The surface this binder covers is a stretch of β-strands, with neighboring loops and the edge of a helix, on TsaE, a tRNA threonylcarbamoyladenosine biosynthesis protein from Bacillota. All structures and effects here come from calculation, not from experiment.

The target sequence is MALVWRTRSAGETEEFGRLLATVLLPGDVLCLHGDLGAGKTVLARGIARGLGITGPVTSPTFTLINEYSGRLPLYHMDVYRLDGPGDMADLGYEEYFYGDGVTLVEWAGRIEEVLPSERLDIYLKGFPGEPELREILLIPRGKRYEELVKELSALARAGY

We start from this 84-residue minibinder: SVQEYISMLEALGSSVEFSTPLYEYQAEQIEREAEETGDYEGAKAEAEALKAAFEAKMAGLFERMGEVSELLAEQEKKEGLEPQ

The two are predicted to dock like this:
């Protein structure tokens, strides 16, 4: 089952990321989709905080991959500057996608062809005239992520 | 204003991007449930209804995008922002 969730501020988006982090397991791949300013980096910061990462968390647009150490390793990728999936070969991306940490990919649509078939796709959008309102859509791809979304939905309903 | 129309086009585009993966996921779930239960006739009816609703939504979004694009172009001429 897909999850649709609304947040009313950047703080709520960050808190949703913290909640999402509580259900993450080694090897999870999360793909963030949405226009500039939709909240992708805010959500990423929430996830990092939920993993116990306390330093600055910024989009790795120029570094391509930032690595953090928390409850799980966090590999934060931004592929916006790549020309497509062909450029991914030089990154050693397979060690991240199929490794022991959580991989978080911003602008994932640019590398669709090399993404794991099993993953969590997360779509964020804003609303005109509602500068802080966001809608977050989680599409689970594969059994692991269906279980993840089910667990997250239960926690979100419980007000955690 | 020009900025209001640009914001409207961005919102409409976001609605397309949001709606498409949701439709695809829902269609896949209908097919998966049919394989698990053997109810292919019920699944066919449900998939047809879902597709019709999705196609109607897409048609409405694209029609509105066209209308707003024309309004944007007219407003740009009025504000002296042409050519771009």

The binder's first helix lies along the site. Each step mutates the best binder so far, which we call the parent sequence.

We begin with F18V, Y25W and R32K. Binder F18 rests on target Y123, K125, E135, I136 and L137. Binder Y25 lies against target M1, A2, I139 and P140 and hydrogen-bonds to the M1 backbone, while R32 forms a salt bridge with target E146. The combination is predicted to impair binding. No reliable pose emerges, and we cannot separate the three effects.

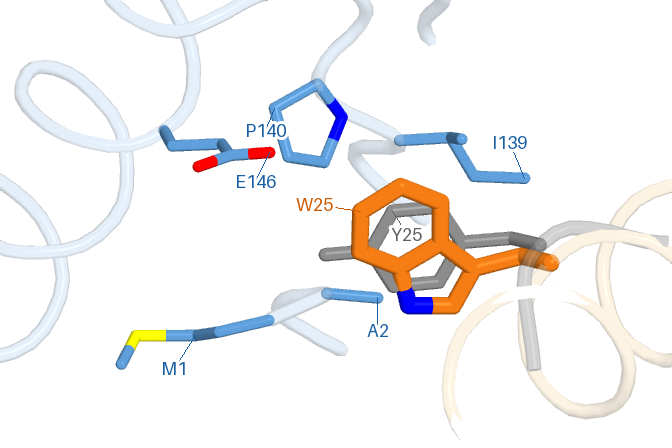
Y25W near target M1, A2, I139 and P140, with the old side chain gray, the new one orange and target residues blue. Throughout, dashed lines are the polar contacts of just the one model drawn; a bond that most other predictions lack is treated as absent in the text.

Step two is F18I alone, replacing the ring that spans the target's strands. Computed binding goes down, and the binder's placement becomes uncertain. Isoleucine is still hydrophobic, so the patch probably needs the breadth of a flat ring as well.

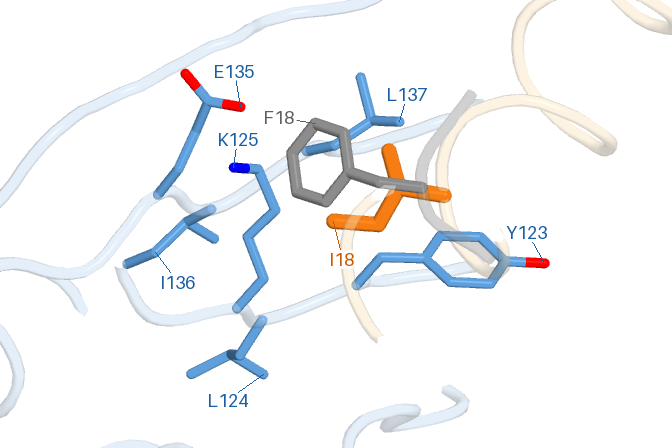
F18I beside target Y123, K125 and L137.

Next come S7N, F18L and Y25W. S7 has no lasting target contact, whereas F18 and Y25 cover the strands and the target's N-terminus. This variant underperforms in silico, with no dependable pose. Leucine may fill the patch poorly, or tryptophan may be too bulky.

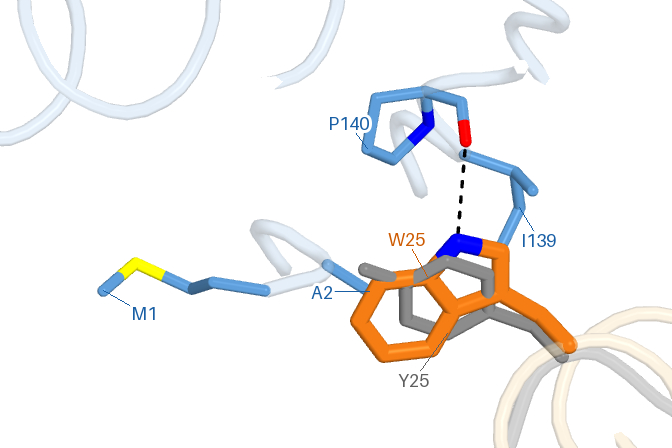
Y25W with target M1, A2, I139 and P140.

Step four combines E17S, F18V and Y25A. Binder E17 sits near the like charge of target D35, and the other two are our aromatic contacts. The set is expected to hurt, and the complex is poorly defined. Any relief of repulsion is plausibly outweighed by losing both rings.

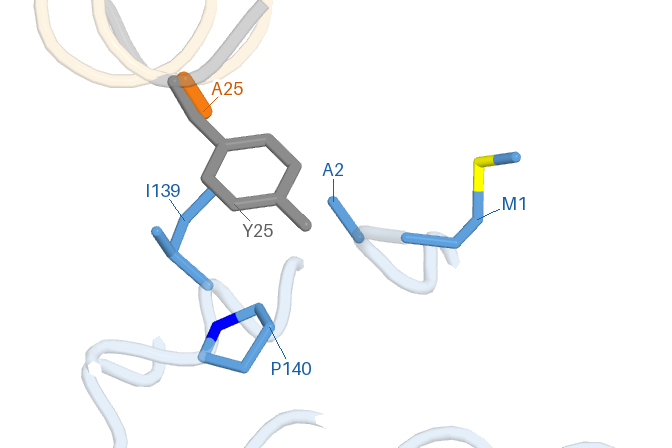
Y25A overlaid on the parent pose, near target M1, A2, I139 and P140.

Now consider E10K, F18K and R32M. E10 grazes target D35, F18 covers the strands, and R32 pairs with target E146. The variant is predicted to bind worse and finds no convincing placement. Likely costs are a charge on a largely nonpolar patch and the loss of the salt bridge.

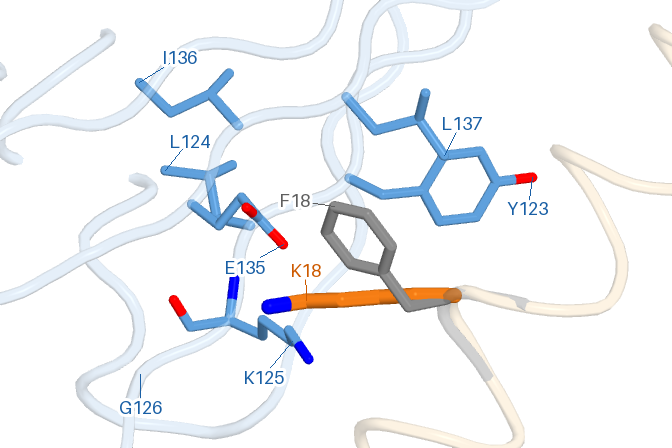
F18K overlaid on the parent pose, near target Y123, K125 and L137.

Step six brings F18Y, Y25A and R32H, at the contacts with the target's strands, N-terminus and E146. Computed binding falls, again without a trustworthy pose. Tyrosine keeps a ring at 18, but the accompanying mutations prevent us from judging it alone.

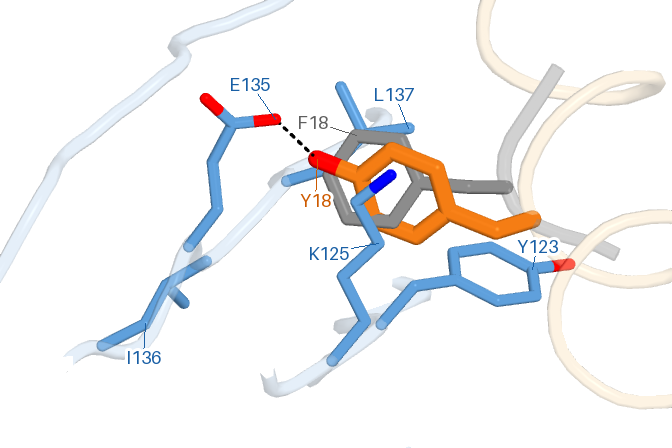
F18Y among target Y123, K125, E135 and L137.

In step seven we have E10R, P21A and E76I. E10 brushes target D35, P21 leans on target Y123, and E76, in the second helix, has no stable target contact. This design outperforms the parent sequence in silico by a wide margin, and all three mutations carry forward. R10 now lies against target D35 and L36, A21 keeps the Y123 contact, and I76 stays out of the interface. Binder M8 and L12 reach target P128, S14 hydrogen-bonds to the backbone of target D35, and E17 is no longer close to that aspartate. Arginine should suit an acidic neighbor, and removing proline may regularize the helix, but neither is tested alone.

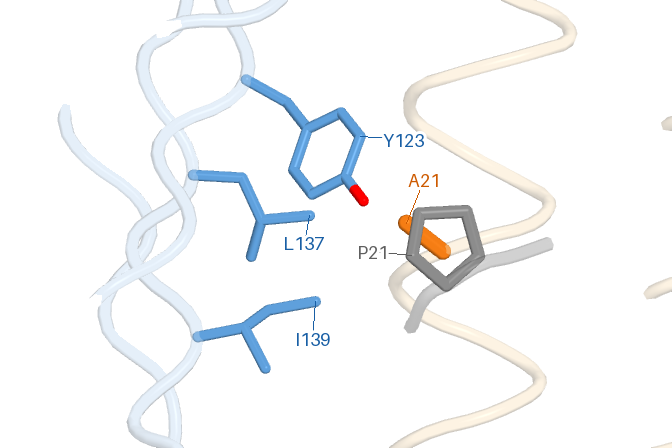
P21A facing target Y123, L137 and I139.

Step eight tries S14A, S15Y and Y25F. Besides its hydrogen bond, S14 touches target K125. S15 skims target K125 and G126, and Y25 bonds to the target's M1 backbone. Together they are predicted to impair binding severely. Y15 settles against K125 and F25 keeps its nonpolar contacts, but both hydrogen bonds vanish, and binder M8 and L12 leave target P128. The missing hydroxyls, or crowding at 15, could be responsible.

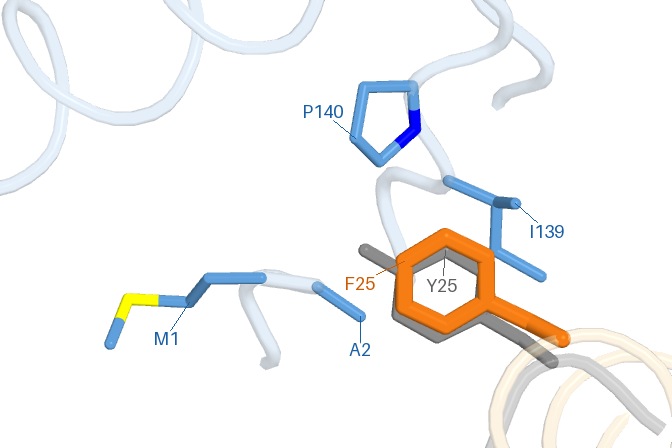
Y25F against target M1, A2, I139 and P140.

Step nine is S15G, at that light contact with target K125 and G126. It is predicted to improve binding, and G15 joins the parent sequence. Glycine only grazes K125, and binder A11 loses its contact with target P128. The contacts do not explain the gain, though less bulk might let the helix sit more comfortably.

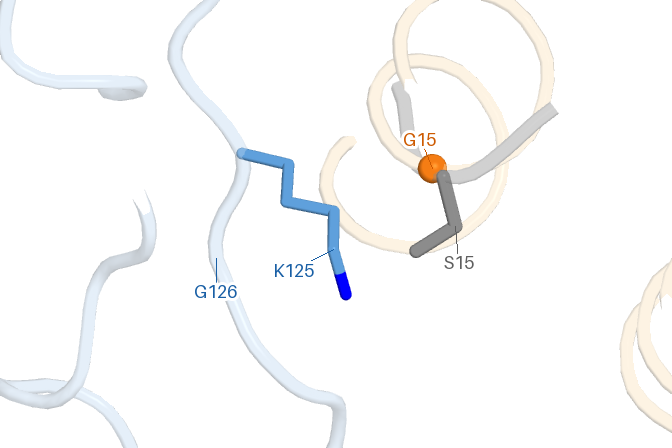
S15G next to target K125 and G126.

Then we have E31Q, K57E and K77P. Neither E31 nor K77 holds on to the target, while K57, in the second helix, is near the like charge of target K125. Computed binding goes up, and all three are kept. E57 touches K125 only lightly, and Q31 and P77 form no persistent contacts. Removing lysine–lysine repulsion is the likeliest reason, although that mutation is not isolated.

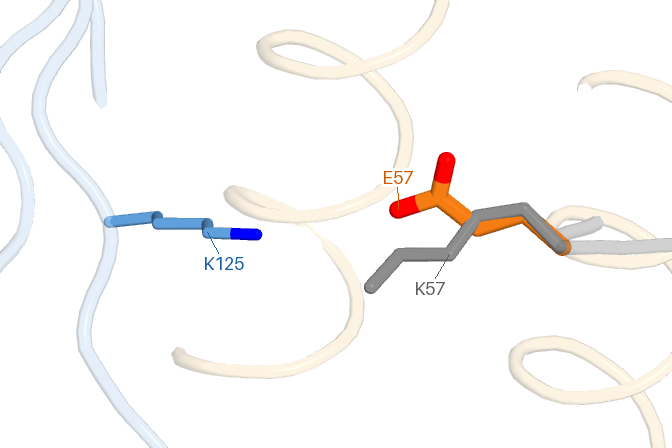
K57E near target K125.

Step eleven makes M8Y, F18D and E57D. M8 rests on target P128, F18 on the strands, and E57 just reaches target K125. The variant is predicted to bind much worse, and its pose is unresolved. A short, charged aspartate is probably a poor substitute for the ring at 18.

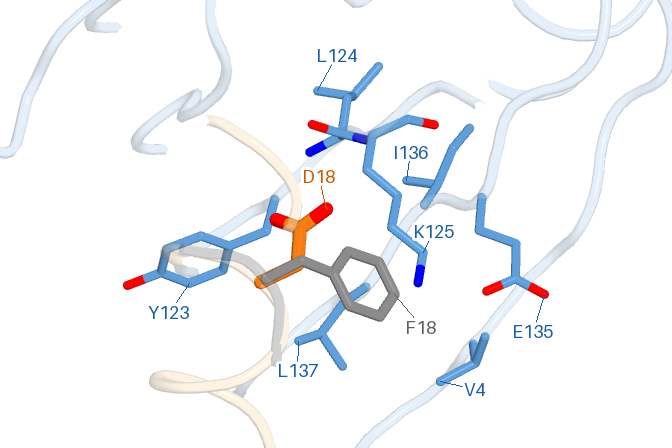
F18D overlaid on the parent pose, near target Y123, K125 and L137.

Step twelve is the single mutation F18E, where the ring touches both K125 and E135 of the target. It is expected to hurt badly, and no credible pose remains. Glutamate could in principle pair with K125, but it would also approach E135 and be costly to bury against L137.

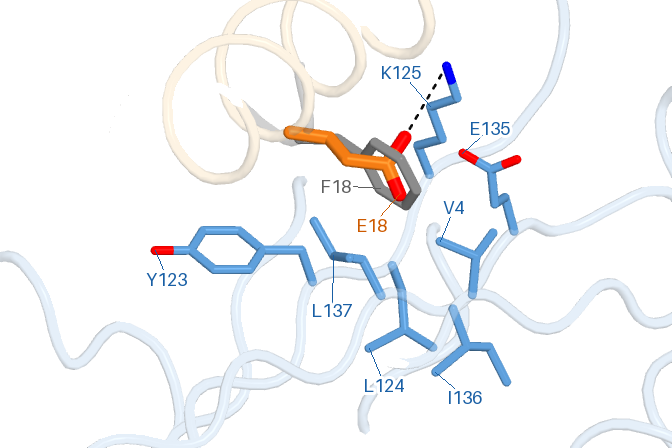
F18E beside target Y123, K125, E135 and L137.

We turn to A21V, where alanine meets target Y123. Computed binding drops sharply. Valine adds a contact with target I139, yet farther along the helix R10 loses target L36, A11 loses target G126, and S14 loses its bond to the target's D35 backbone. The branched side chain seems to wedge the helix out of position, so one extra contact costs several others.

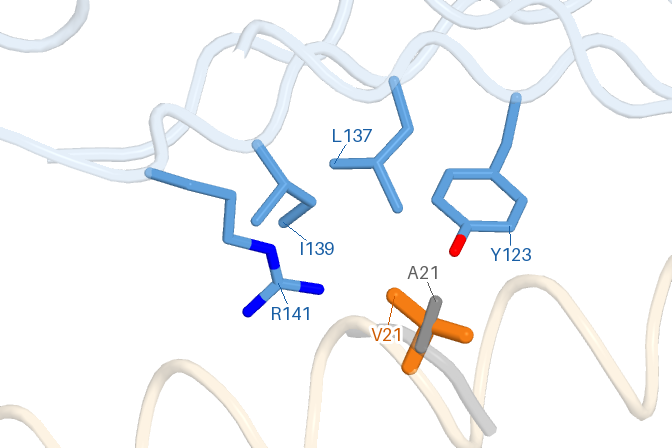
A21V with target Y123, L137 and I139.

Step fourteen combines M8R, E17I and F18V. M8 touches target P128, E17 now lies on target Y123, and F18 spans the strands. The design underperforms heavily in silico. R8 and I17 keep their partners, but V18 reaches only target K125 and L137. Binder R10 also lets go of target D35 and L36, and A11 of target G126. Valine is likely too small to seat the helix.

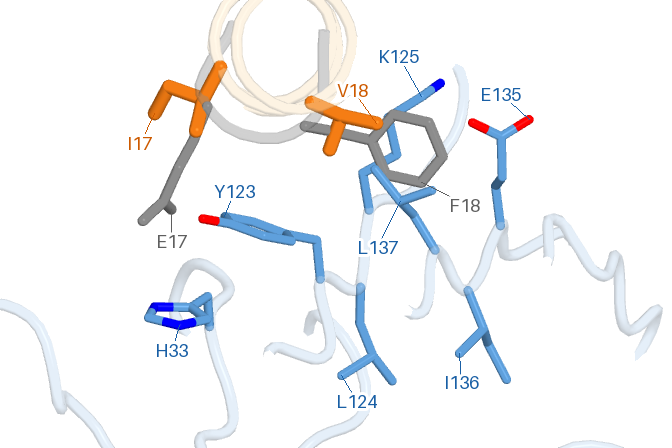
F18V and E17I near target Y123, K125 and L137.

Next are M8Y, R10L and Y25F. M8 meets target P128, R10 meets target D35 and L36, and Y25 is hydrogen-bonded to target M1. This variant is predicted to bind worse. Y8 and F25 preserve the packing, but that hydrogen bond is gone, and L10 retains only D35. Losing the hydroxyl, or the positive charge beside the aspartate, may explain it.

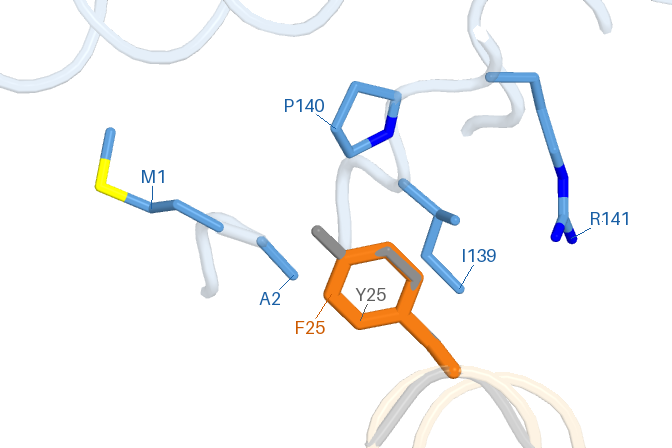
Y25F near target M1, A2, I139 and P140.

Step sixteen applies E17Q, F18E and R32Y, whose original residues contact target Y123, the strand patch and E146, respectively. Computed binding falls steeply, and the binder cannot be placed with confidence. F18E did the same alone, so we learn little about the other two.

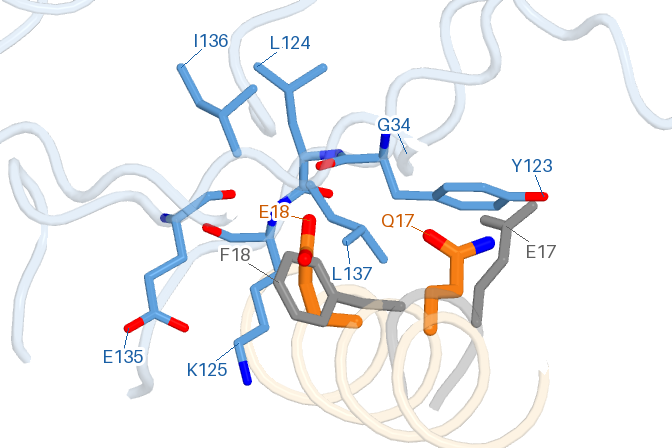
F18E and E17Q overlaid on the parent pose, near target Y123, K125 and L137.

Step seventeen is R32E, R64F and P83N. R32 makes the salt bridge with target E146, while R64 and P83 have no regular target partners. The mutations are expected to hurt considerably. E32 and N83 make no lasting contact. F64 reaches target P128, but binder M8 loses that proline, and A11 loses target G126 and F127. The broken salt bridge is a likely cost, and F64 may also displace the first helix from the loop.

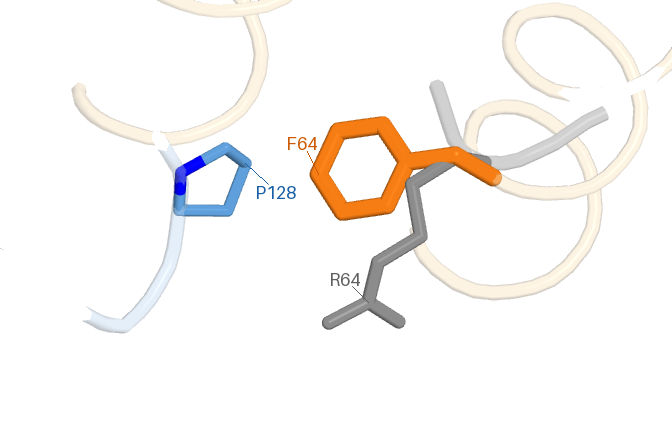
R64F beside target P128.

The best design overall is therefore the one from step ten, carrying E10R, S15G, P21A, E31Q, K57E, E76I and K77P. It has a confidently modeled interface and is predicted to bind far better than the starting design.

Its sequence is SVQEYISMLRALGSGVEFSTALYEYQAEQIQREAEETGDYEGAKAEAEALKAAFEAEMAGLFERMGEVSELLAEQIPKEGLEPQ

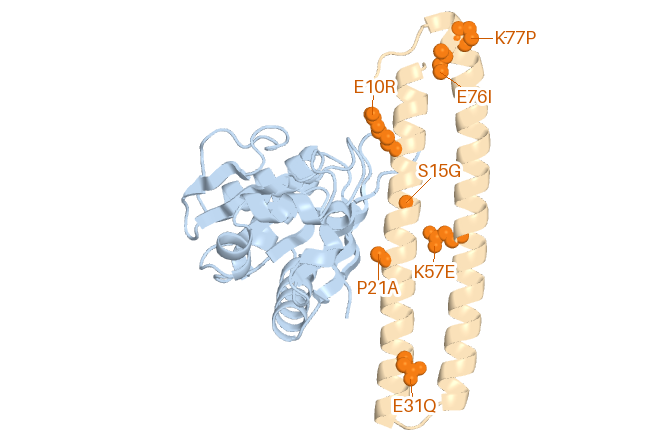
The final complex, with the target pale blue, the binder pale orange and side chains that differ from the start as orange spheres.

So what does this target want? The predictions favor a helix centered on binder F18, whose ring covers target Y123, K125 and L137, with binder E17 and L22 packing alongside. Toward one end, they favor Y25 with its hydroxyl at the target's N-terminus, and R32 opposite target E146. Toward the other, they favor R10 and S14 at target D35, with M8, A11 and L12 against the target's G126–P128 loop. Except for F18, these preferences rest on contacts and combined mutations.

The predictions also favor very small side chains at binder positions 15 and 21, and probably an acidic one at 57. They argue against aliphatic or charged replacements at 18, valine at 21, and like charges facing target D35, K125 or E146.